# Mutating a minibinder against a DUF2750 protein

The surface this binder covers is a mix of helix, strand and loop on a DUF2750 domain-containing protein from Gammaproteobacteria. A helical stretch presents an arginine, a tryptophan and several acidic side chains. Beside it lie valines, a leucine and a tyrosine, bordered by aspartate-bearing loops.

The target sequence: MSPEDQKALSNLSAEERYDYLLDAIIKNEQVWTLQSVDGVVLMSSDRVECLPIWPHAELAKEWASGDWDDCYPASIDLDSWMSRWLPGMEEDGYSLAMFPSVNEEGIVMTPAELRDQLETED

The starting design, a 94-residue minibinder: RKIYLHEKNDILTRIKRLDDGSYRITIELPEEDFLNNEEFQRGFEELLESLKKLEGEDFVEPKYEPFELKGKPMIRITFKVKELYEPVFEFLRQ

Predicted structure:
């Protein structure tokens, strides 16, 4: 993706980033996370542990700068996301942070809520 | 903060920090791999041997539960550790 597109996406509002992310997950059939050699990055929001996710690797990498510089983008295919990751996260009580940017946090939602949205957008 | 969900070679590992400060580790994999994948078996046996040494009398054997994922037979392994010891990360990295 071009630097201009990356900057434009990062400057969207949280609701716009949320809408873009849902569309990108369905179109590209994948979700981007940040990982280290020891597993995925989670963040805390309002006492809830959240997995941040992104529509493109470059956006995850941009967010990772600084404190997370030992992390790299890794994709999860949509089939595994829907059938393994979301159910497992629901069981363990994790939530999702929807496309956080360097400028603003992302909307937080539960795995069940995201599953419902992705099934509706299909 | 880093908390671990990891999927590699159809093996999904989830780690949840419990309220008492310990960790629940969940590993889900195809039953075929659990029964026949020697690399997984060796790595998992080495992990369990290490955990027995590290936790001593506090060690509890894992729980094994079959389930299906879209008709495919799977096994869910659940166990608890007081700390995220280095052998856990060594297992995840293989």
């Amino acid at each position: 993706m071009s630097p201009e597109d990356q900057k434009a996406l990062s400057n969207l509002s949280a609701e716009e980033r949320y809408d873009y992310l849902l569309d990108a997950i369905i179109k590209n059939e994948q979700v981007w996370t940040l990982q280290s050699v020891d597993g995925v990055v989670l963040m805390s929001s309002d006492r809830v542990e959240c997995l941040p996710i992104w529509p493109h690797a470059e956006l995850a990498k941009e967010w990772a700068s600084g404190d997370w510089d030992d992390c790299y983008p890794a994709s999860i295919d949509l089939d595994s996301w829907m059938s393994r990751w979301l159910p497992g996260m629901e069981e363990d009580g994790y939530s999702l942070a929807m496309f956080p940017s360097v400028n603003e946090e992302g909307i937080v939602m539960t795995p069940a809520e995201l599953r419902d949205q992705l099934e509706t957008e299909d | 903060r880093k908390i671990y969900l990891h999927e590699k070679n159809d093996i999904l590992t989830r780690i949840k920090r419990l309220d008492d400060g310990s960790y629940r580790i969940t590993i889900e994999l195809p039953e075929e791999d659990f029964l026949n994948n020697e690399e997984f078996q060796r790595g998992f046996e080495e992990l369990l041997e290490s955990l027995k040494k590290l936790e001593g009398e506090d060690f509890v054997e894992p729980k094994y539960e079959p389930f299906e994922l879209k008709g495919k037979p799977m096994i869910r392994i659940t166990f608890k550790v007081k700390e995220l010891y280095e052998p856990v990360f060594e297992f995840l990295r293989q």

All structures here are computed, and every statement about binding is a prediction from a modeled interface, not a measurement. Each mutant is made from the current lead, initially the starting design, and compared with it.

Mutant 1. The L29Q variant is built from the starting design and is predicted to be neither stronger nor weaker. Binder Leu29, on the third strand, only grazes target Arg84, and glutamine does the same. With so little contact, the change from hydrophobic to polar seems to matter little. The mutation is not kept.

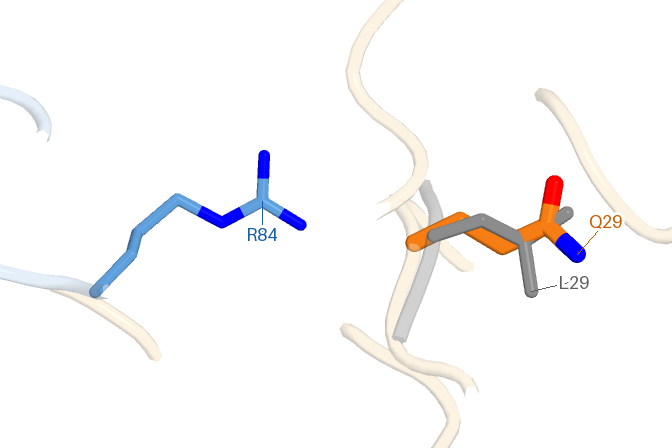
L29Q beside target Arg84, with the old side chain in gray, the new one in orange and target residues in blue. Dashes in these pictures mark polar contacts in a single prediction; the text follows the consensus of the predictions, so the two can differ.

Mutant 2. If the binder carries L12E, it is predicted to bind far less strongly. Binder Leu12, on the second strand, rests against target Arg84 and Trp85, whereas the glutamate version cannot be placed reliably on the target. An acid near an arginine might look attractive, but this spot probably needs a nonpolar group against the tryptophan ring and the arginine's hydrocarbon stem. Leucine stays.

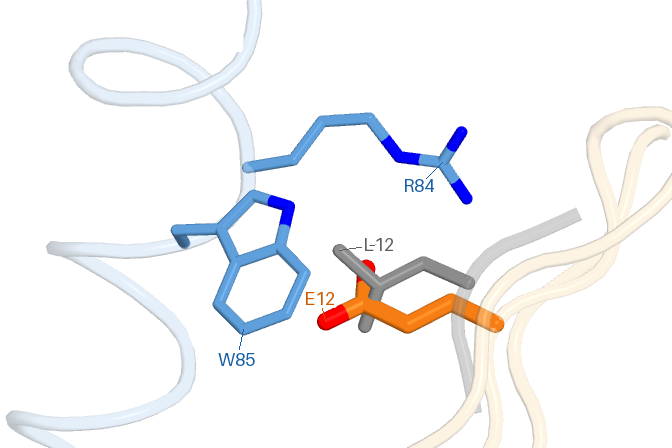
L12E with target Arg84 and Trp85.

Mutant 3. It seems that I3Y/E28K, placed in the current lead, is very unfavorable to predicted binding. Binder Ile3, in the N-terminal loop, lies against target Leu42, Glu49 and Tyr94, while Glu28 on the third strand makes a backbone hydrogen bond to target Arg84. The mutant yields no dependable model of the complex. Tyrosine may be too bulky, or lysine may repel the arginine, but the effects cannot be separated. Both are dropped.

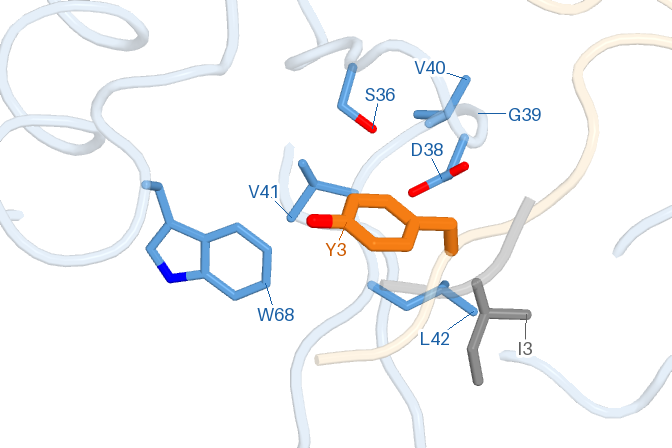
The I3Y mutation near target Asp38, Val40, Leu42 and Trp68.

Mutant 4. The R1K/L29V variant is predicted to bind about as well as the current lead. Binder Arg1 brushes target Leu42, Met43 and Trp68, and lysine settles against Trp68. Valine at 29 gives up the faint contact with target Arg84. Elsewhere, binder Glu28 gains a salt bridge to target Arg84 and Ile3 trades target Tyr94 for Gly39, while binder Lys2 and Tyr4 lose their contacts with target Asp70 and Asp38. Gains and losses may cancel, and the lead is unchanged.

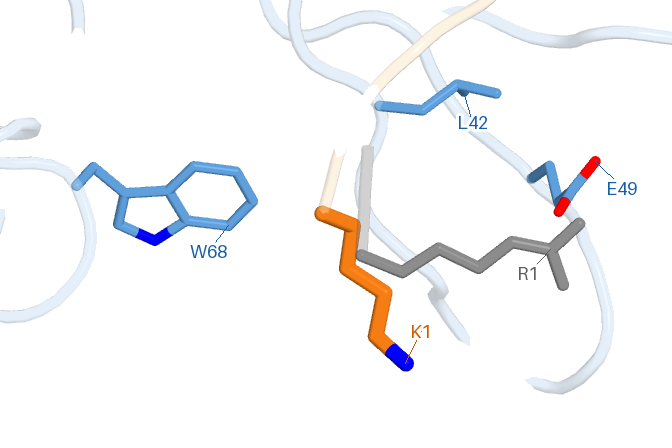
The R1K mutation with target Leu42, Glu49 and Trp68.

Mutant 5. With E7R/L69H, the binder is expected to hold the target less strongly. Binder Glu7, on the first strand, hydrogen-bonds to target Ser80 and Trp85, leans on that tryptophan and forms a salt bridge with Arg84. Binder Leu69, on the fourth strand, sits against target Ser83 and Arg84. The mutant docks differently: Arg7 meets the target's Asp67 backbone, Trp68 and Asp70, and His69 has no lasting contact. Reversing a charge beside Arg84 is a plausible cause, though the histidine may contribute. Neither is kept.

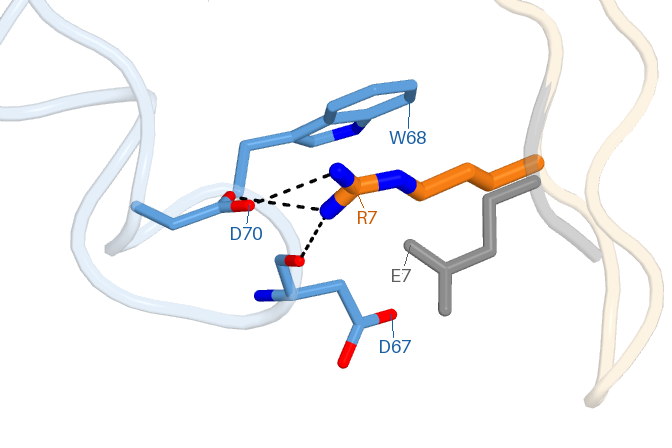
The E7R mutation with target Asp67, Trp68 and Asp70, the old binder laid onto the new pose.

Mutant 6. Placing M74V in the current lead appears unfavorable to modeled binding. Binder Met74, on the fifth strand, just reaches target Arg84, and the shorter valine makes no consistent contact. So small a loss does not readily explain the result. Methionine stays.

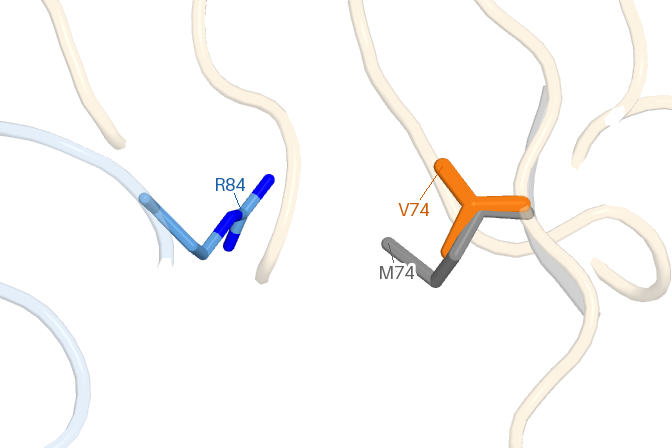
M74V near target Arg84.

Mutant 7. Built from the current lead, I11H/L12K is predicted to be a much weaker binder. On the binder's second strand, Ile11 skims target Arg84 and Leu12 covers Arg84 and Trp85. No reliable binding arrangement emerges for the mutant. Lysine would put a positive charge beside the arginine and remove a hydrophobic contact, which fits the L12E result, although His11 is not tested alone. Both are discarded.

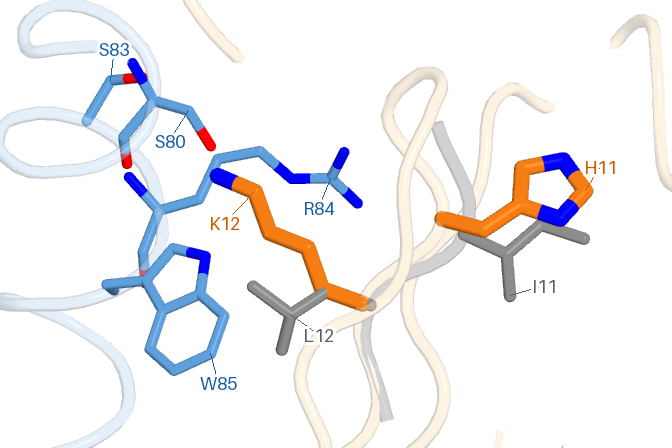
I11H/L12K with target Ser80, Ser83, Arg84 and Trp85, the variant laid onto the earlier design's pose.

Mutant 8. If the binder takes L12Q/L69Y, its predicted binding falls sharply. The two binder leucines both contact target Arg84, one alongside Trp85 and the other alongside Ser83. With both replaced, the docking is uncertain. Glutamine is uncharged, so polarity itself may be the trouble at position 12, but the larger tyrosine could also crowd the target helix. The leucines remain.

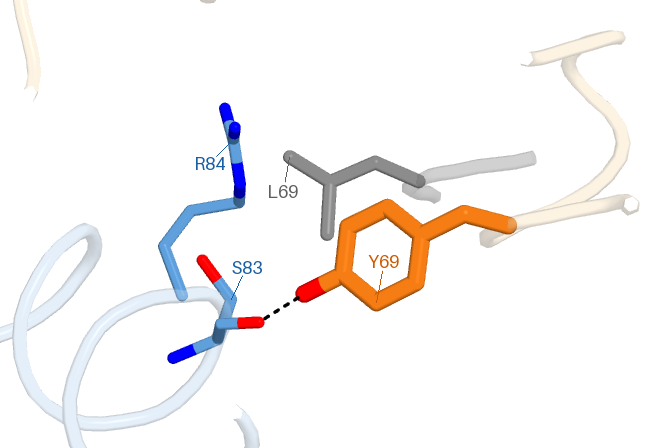
The L69Y mutation with target Ser83 and Arg84.

Mutant 9. R14Q looks highly unfavorable to predicted binding. Binder Arg14, on the second strand, lies against target Gly88, hydrogen-bonds to its backbone and forms salt bridges with both Glu91 and Asp92. The glutamine version finds no convincing placement. Glutamine can donate hydrogen bonds, but it lacks the charge and reach that probably let arginine serve two acids at once. Arginine stays.

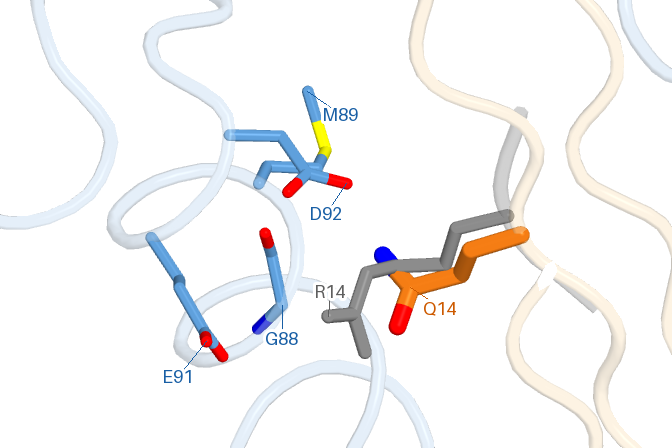
R14Q with target Gly88, Met89, Glu91 and Asp92.

Mutant 10. The L5E/F89L variant is modeled as a weaker binder than the current lead. Binder Leu5, on the first strand, shares a backbone hydrogen bond with target Val40 and nestles among Val40, Leu42, Trp85 and Tyr94. Glutamate keeps that bond but packs only against Trp85. On the binder's third helix, leucine at 89 loses the phenylalanine's contact with target Asp38. Meanwhile, binder Arg1 takes over target Asp70 from Lys2 and reaches Val41 and Asp67. A charge in a hydrophobic patch is a likely cost, though either mutation could matter. Neither is kept.

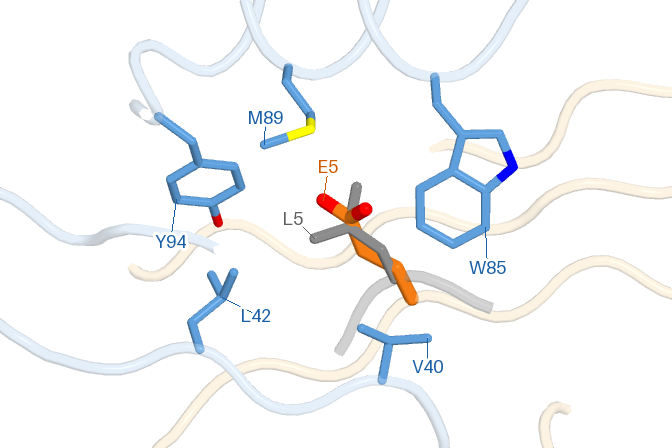
The L5E mutation among target Val40, Leu42, Trp85, Met89 and Tyr94.

Mutant 11. Given I3L/M74R, the binder is expected to bind much less strongly. Binder Ile3 normally contacts target Leu42, Glu49 and Tyr94, and Met74 lies at the fringe of target Arg84. The mutant's position on the target is unresolved. Arg74 might repel Arg84, and even leucine's different branching might disturb the fit at position 3. The pair cannot be untangled and is dropped.

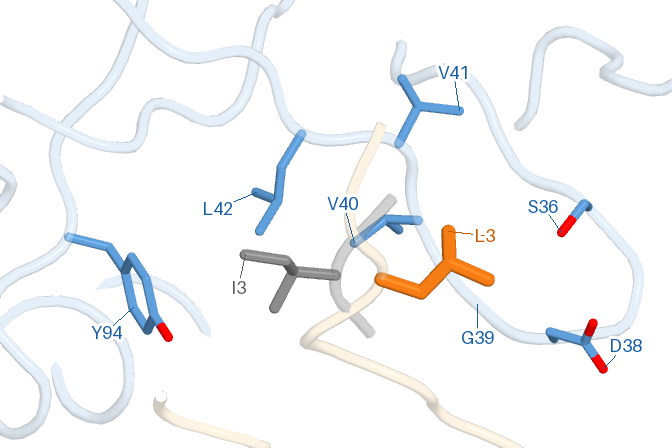
The I3L mutation near target Asp38, Val40, Leu42 and Tyr94.

Mutant 12. It seems that R76K, placed in the current lead, is favorable to predicted binding. Binder Arg76, on the fifth strand, has no persistent contact with the target, but lysine forms a salt bridge with target Glu91. The charge is the same, so lysine's shorter side chain and compact tip may simply suit the geometry better. This mutant becomes the current lead.

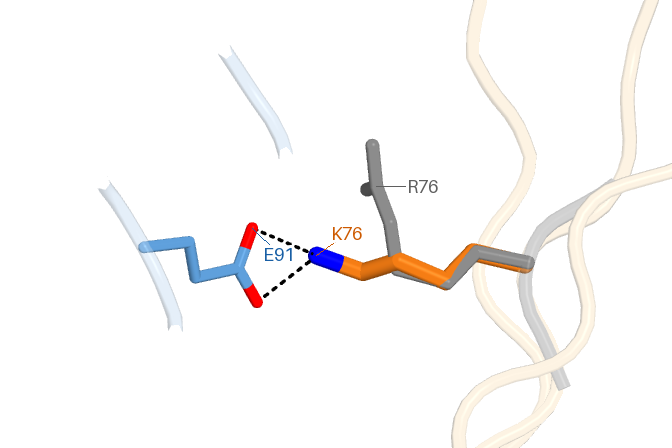
R76K with target Glu91.

Mutant 13. The K2F/R24K variant, built from the new lead, has about the same predicted strength. Binder Lys2 rests on target Trp68 and pairs with Asp70. Phenylalanine gives up the salt bridge and instead contacts target Ser36, Asp38, Val41, Trp68 and Cys71, possibly an even exchange. At position 24 on the third strand, lysine preserves arginine's salt bridge to target Asp92. The lead stays as it is.

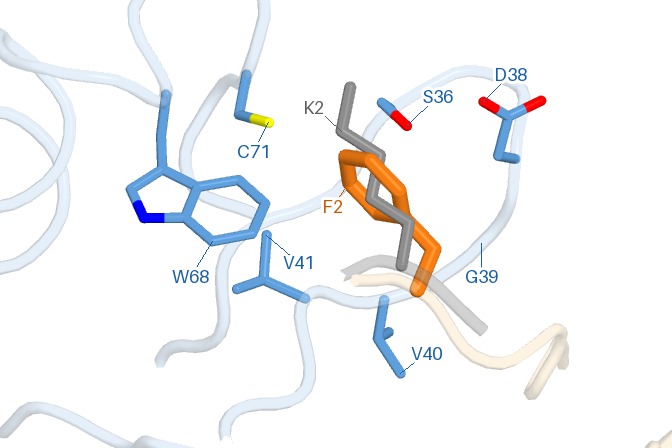
The K2F mutation with target Ser36, Asp38, Val41, Trp68 and Cys71.

Mutant 14. If the binder carries E38P/L92N, it is predicted to bind more strongly. Neither glutamate nor proline at position 38, in the binder's second helix, makes a stable target contact. On the third helix, Asn92 brushes target Asp38, where leucine had no regular partner. Binder Arg1 gains target Val41 and a salt bridge to Asp70, while Lys2 leaves Trp68 and Asp70. These shifts do not clearly explain the gain, and neither mutation can be credited alone. Both are carried forward.

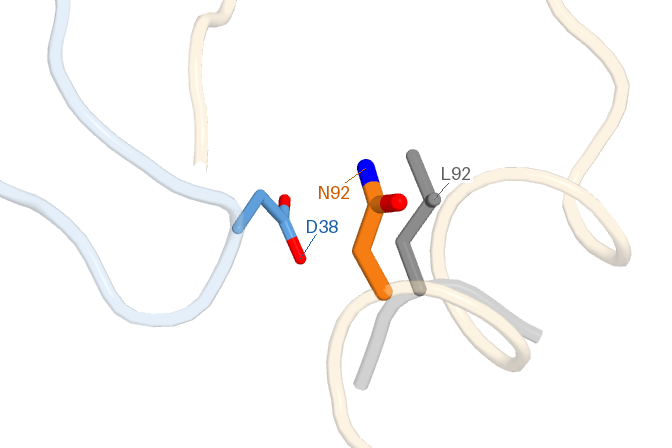
The L92N mutation near target Asp38.

Mutant 15. In the current lead, L12K/R93L appears very unfavorable to modeled binding. It removes binder Leu12's packing against target Arg84 and Trp85, along with the salt bridge from binder Arg93, on the third helix, to target Asp38. No trustworthy complex results. Given the other polar replacements at position 12, the lysine could be enough to explain this, so the cost of losing Arg93 is unknown. Both are dropped.

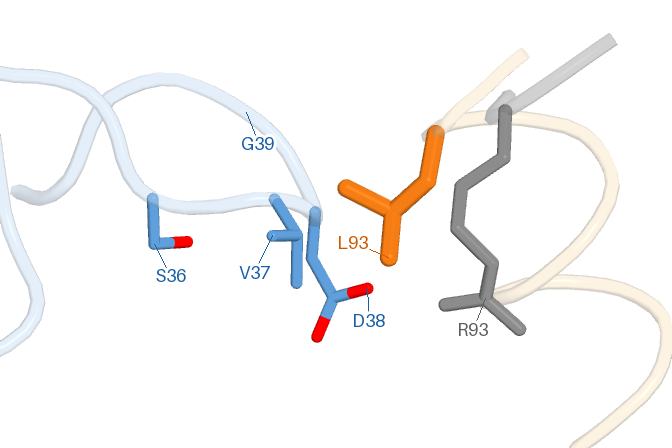
The R93L mutation near target Val37 and Asp38, the variant laid onto the earlier design's pose.

Mutant 16. The L12F variant is predicted to be a stronger binder than the current lead. Phenylalanine contacts target Arg84 and Trp85, just as leucine does. Its ring keeps the site nonpolar, unlike glutamate, lysine or glutamine, and probably offers a broader face to the tryptophan and arginine. Binder Lys2 also gains contact with target Glu49, and His6 with target Asp38. The mutation is kept.

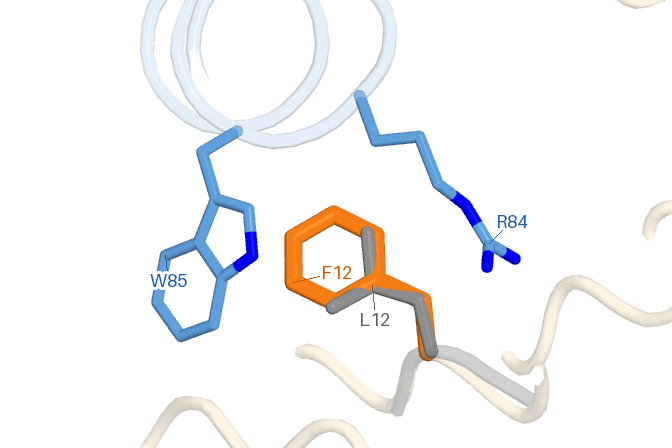
L12F with target Arg84 and Trp85.

The best design overall carries L12F/E38P/R76K/L92N. Its interface is modeled with confidence, and it is predicted to bind far better than the starting design.

The final sequence: RKIYLHEKNDIFTRIKRLDDGSYRITIELPEEDFLNNPEFQRGFEELLESLKKLEGEDFVEPKYEPFELKGKPMIKITFKVKELYEPVFEFNRQ

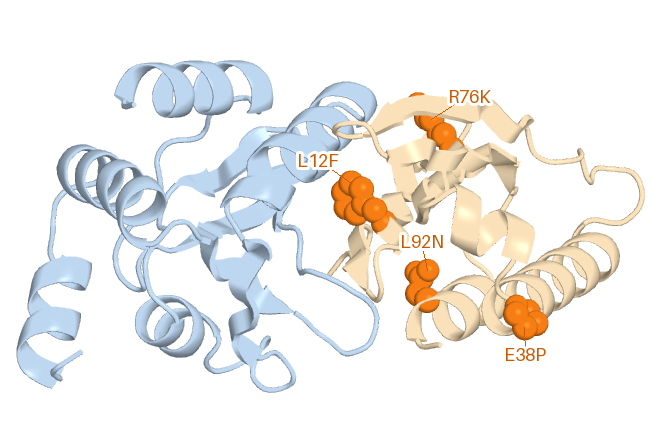
The final complex, with the target in pale blue, the binder in pale orange and the side chains that differ from the start as orange spheres.

What does this target want from a binder? Against target Arg84 and Trp85, the predictions favor a hydrophobic side chain at binder position 12, with phenylalanine ahead of leucine. Facing the acidic pair Glu91 and Asp92, they favor positive charge: arginine at binder position 14, lysine at 76, and apparently either at 24. They also favor keeping binder Met74, for reasons the contacts leave unclear.

With less certainty, because the evidence comes from paired mutations, they favor binder Leu5 in the patch around target Val40, Leu42 and Tyr94, and Glu7 beside target Ser80, Arg84 and Trp85. The same caveat applies to keeping binder Ile3 and Leu69 and adding Pro38 with Asn92. Binder positions 1, 2 and 29 look more tolerant. The predictions argue against polar or charged residues at position 12 and against neutralizing Arg14, and more tentatively against an acid at position 5 or new positive charge beside target Arg84.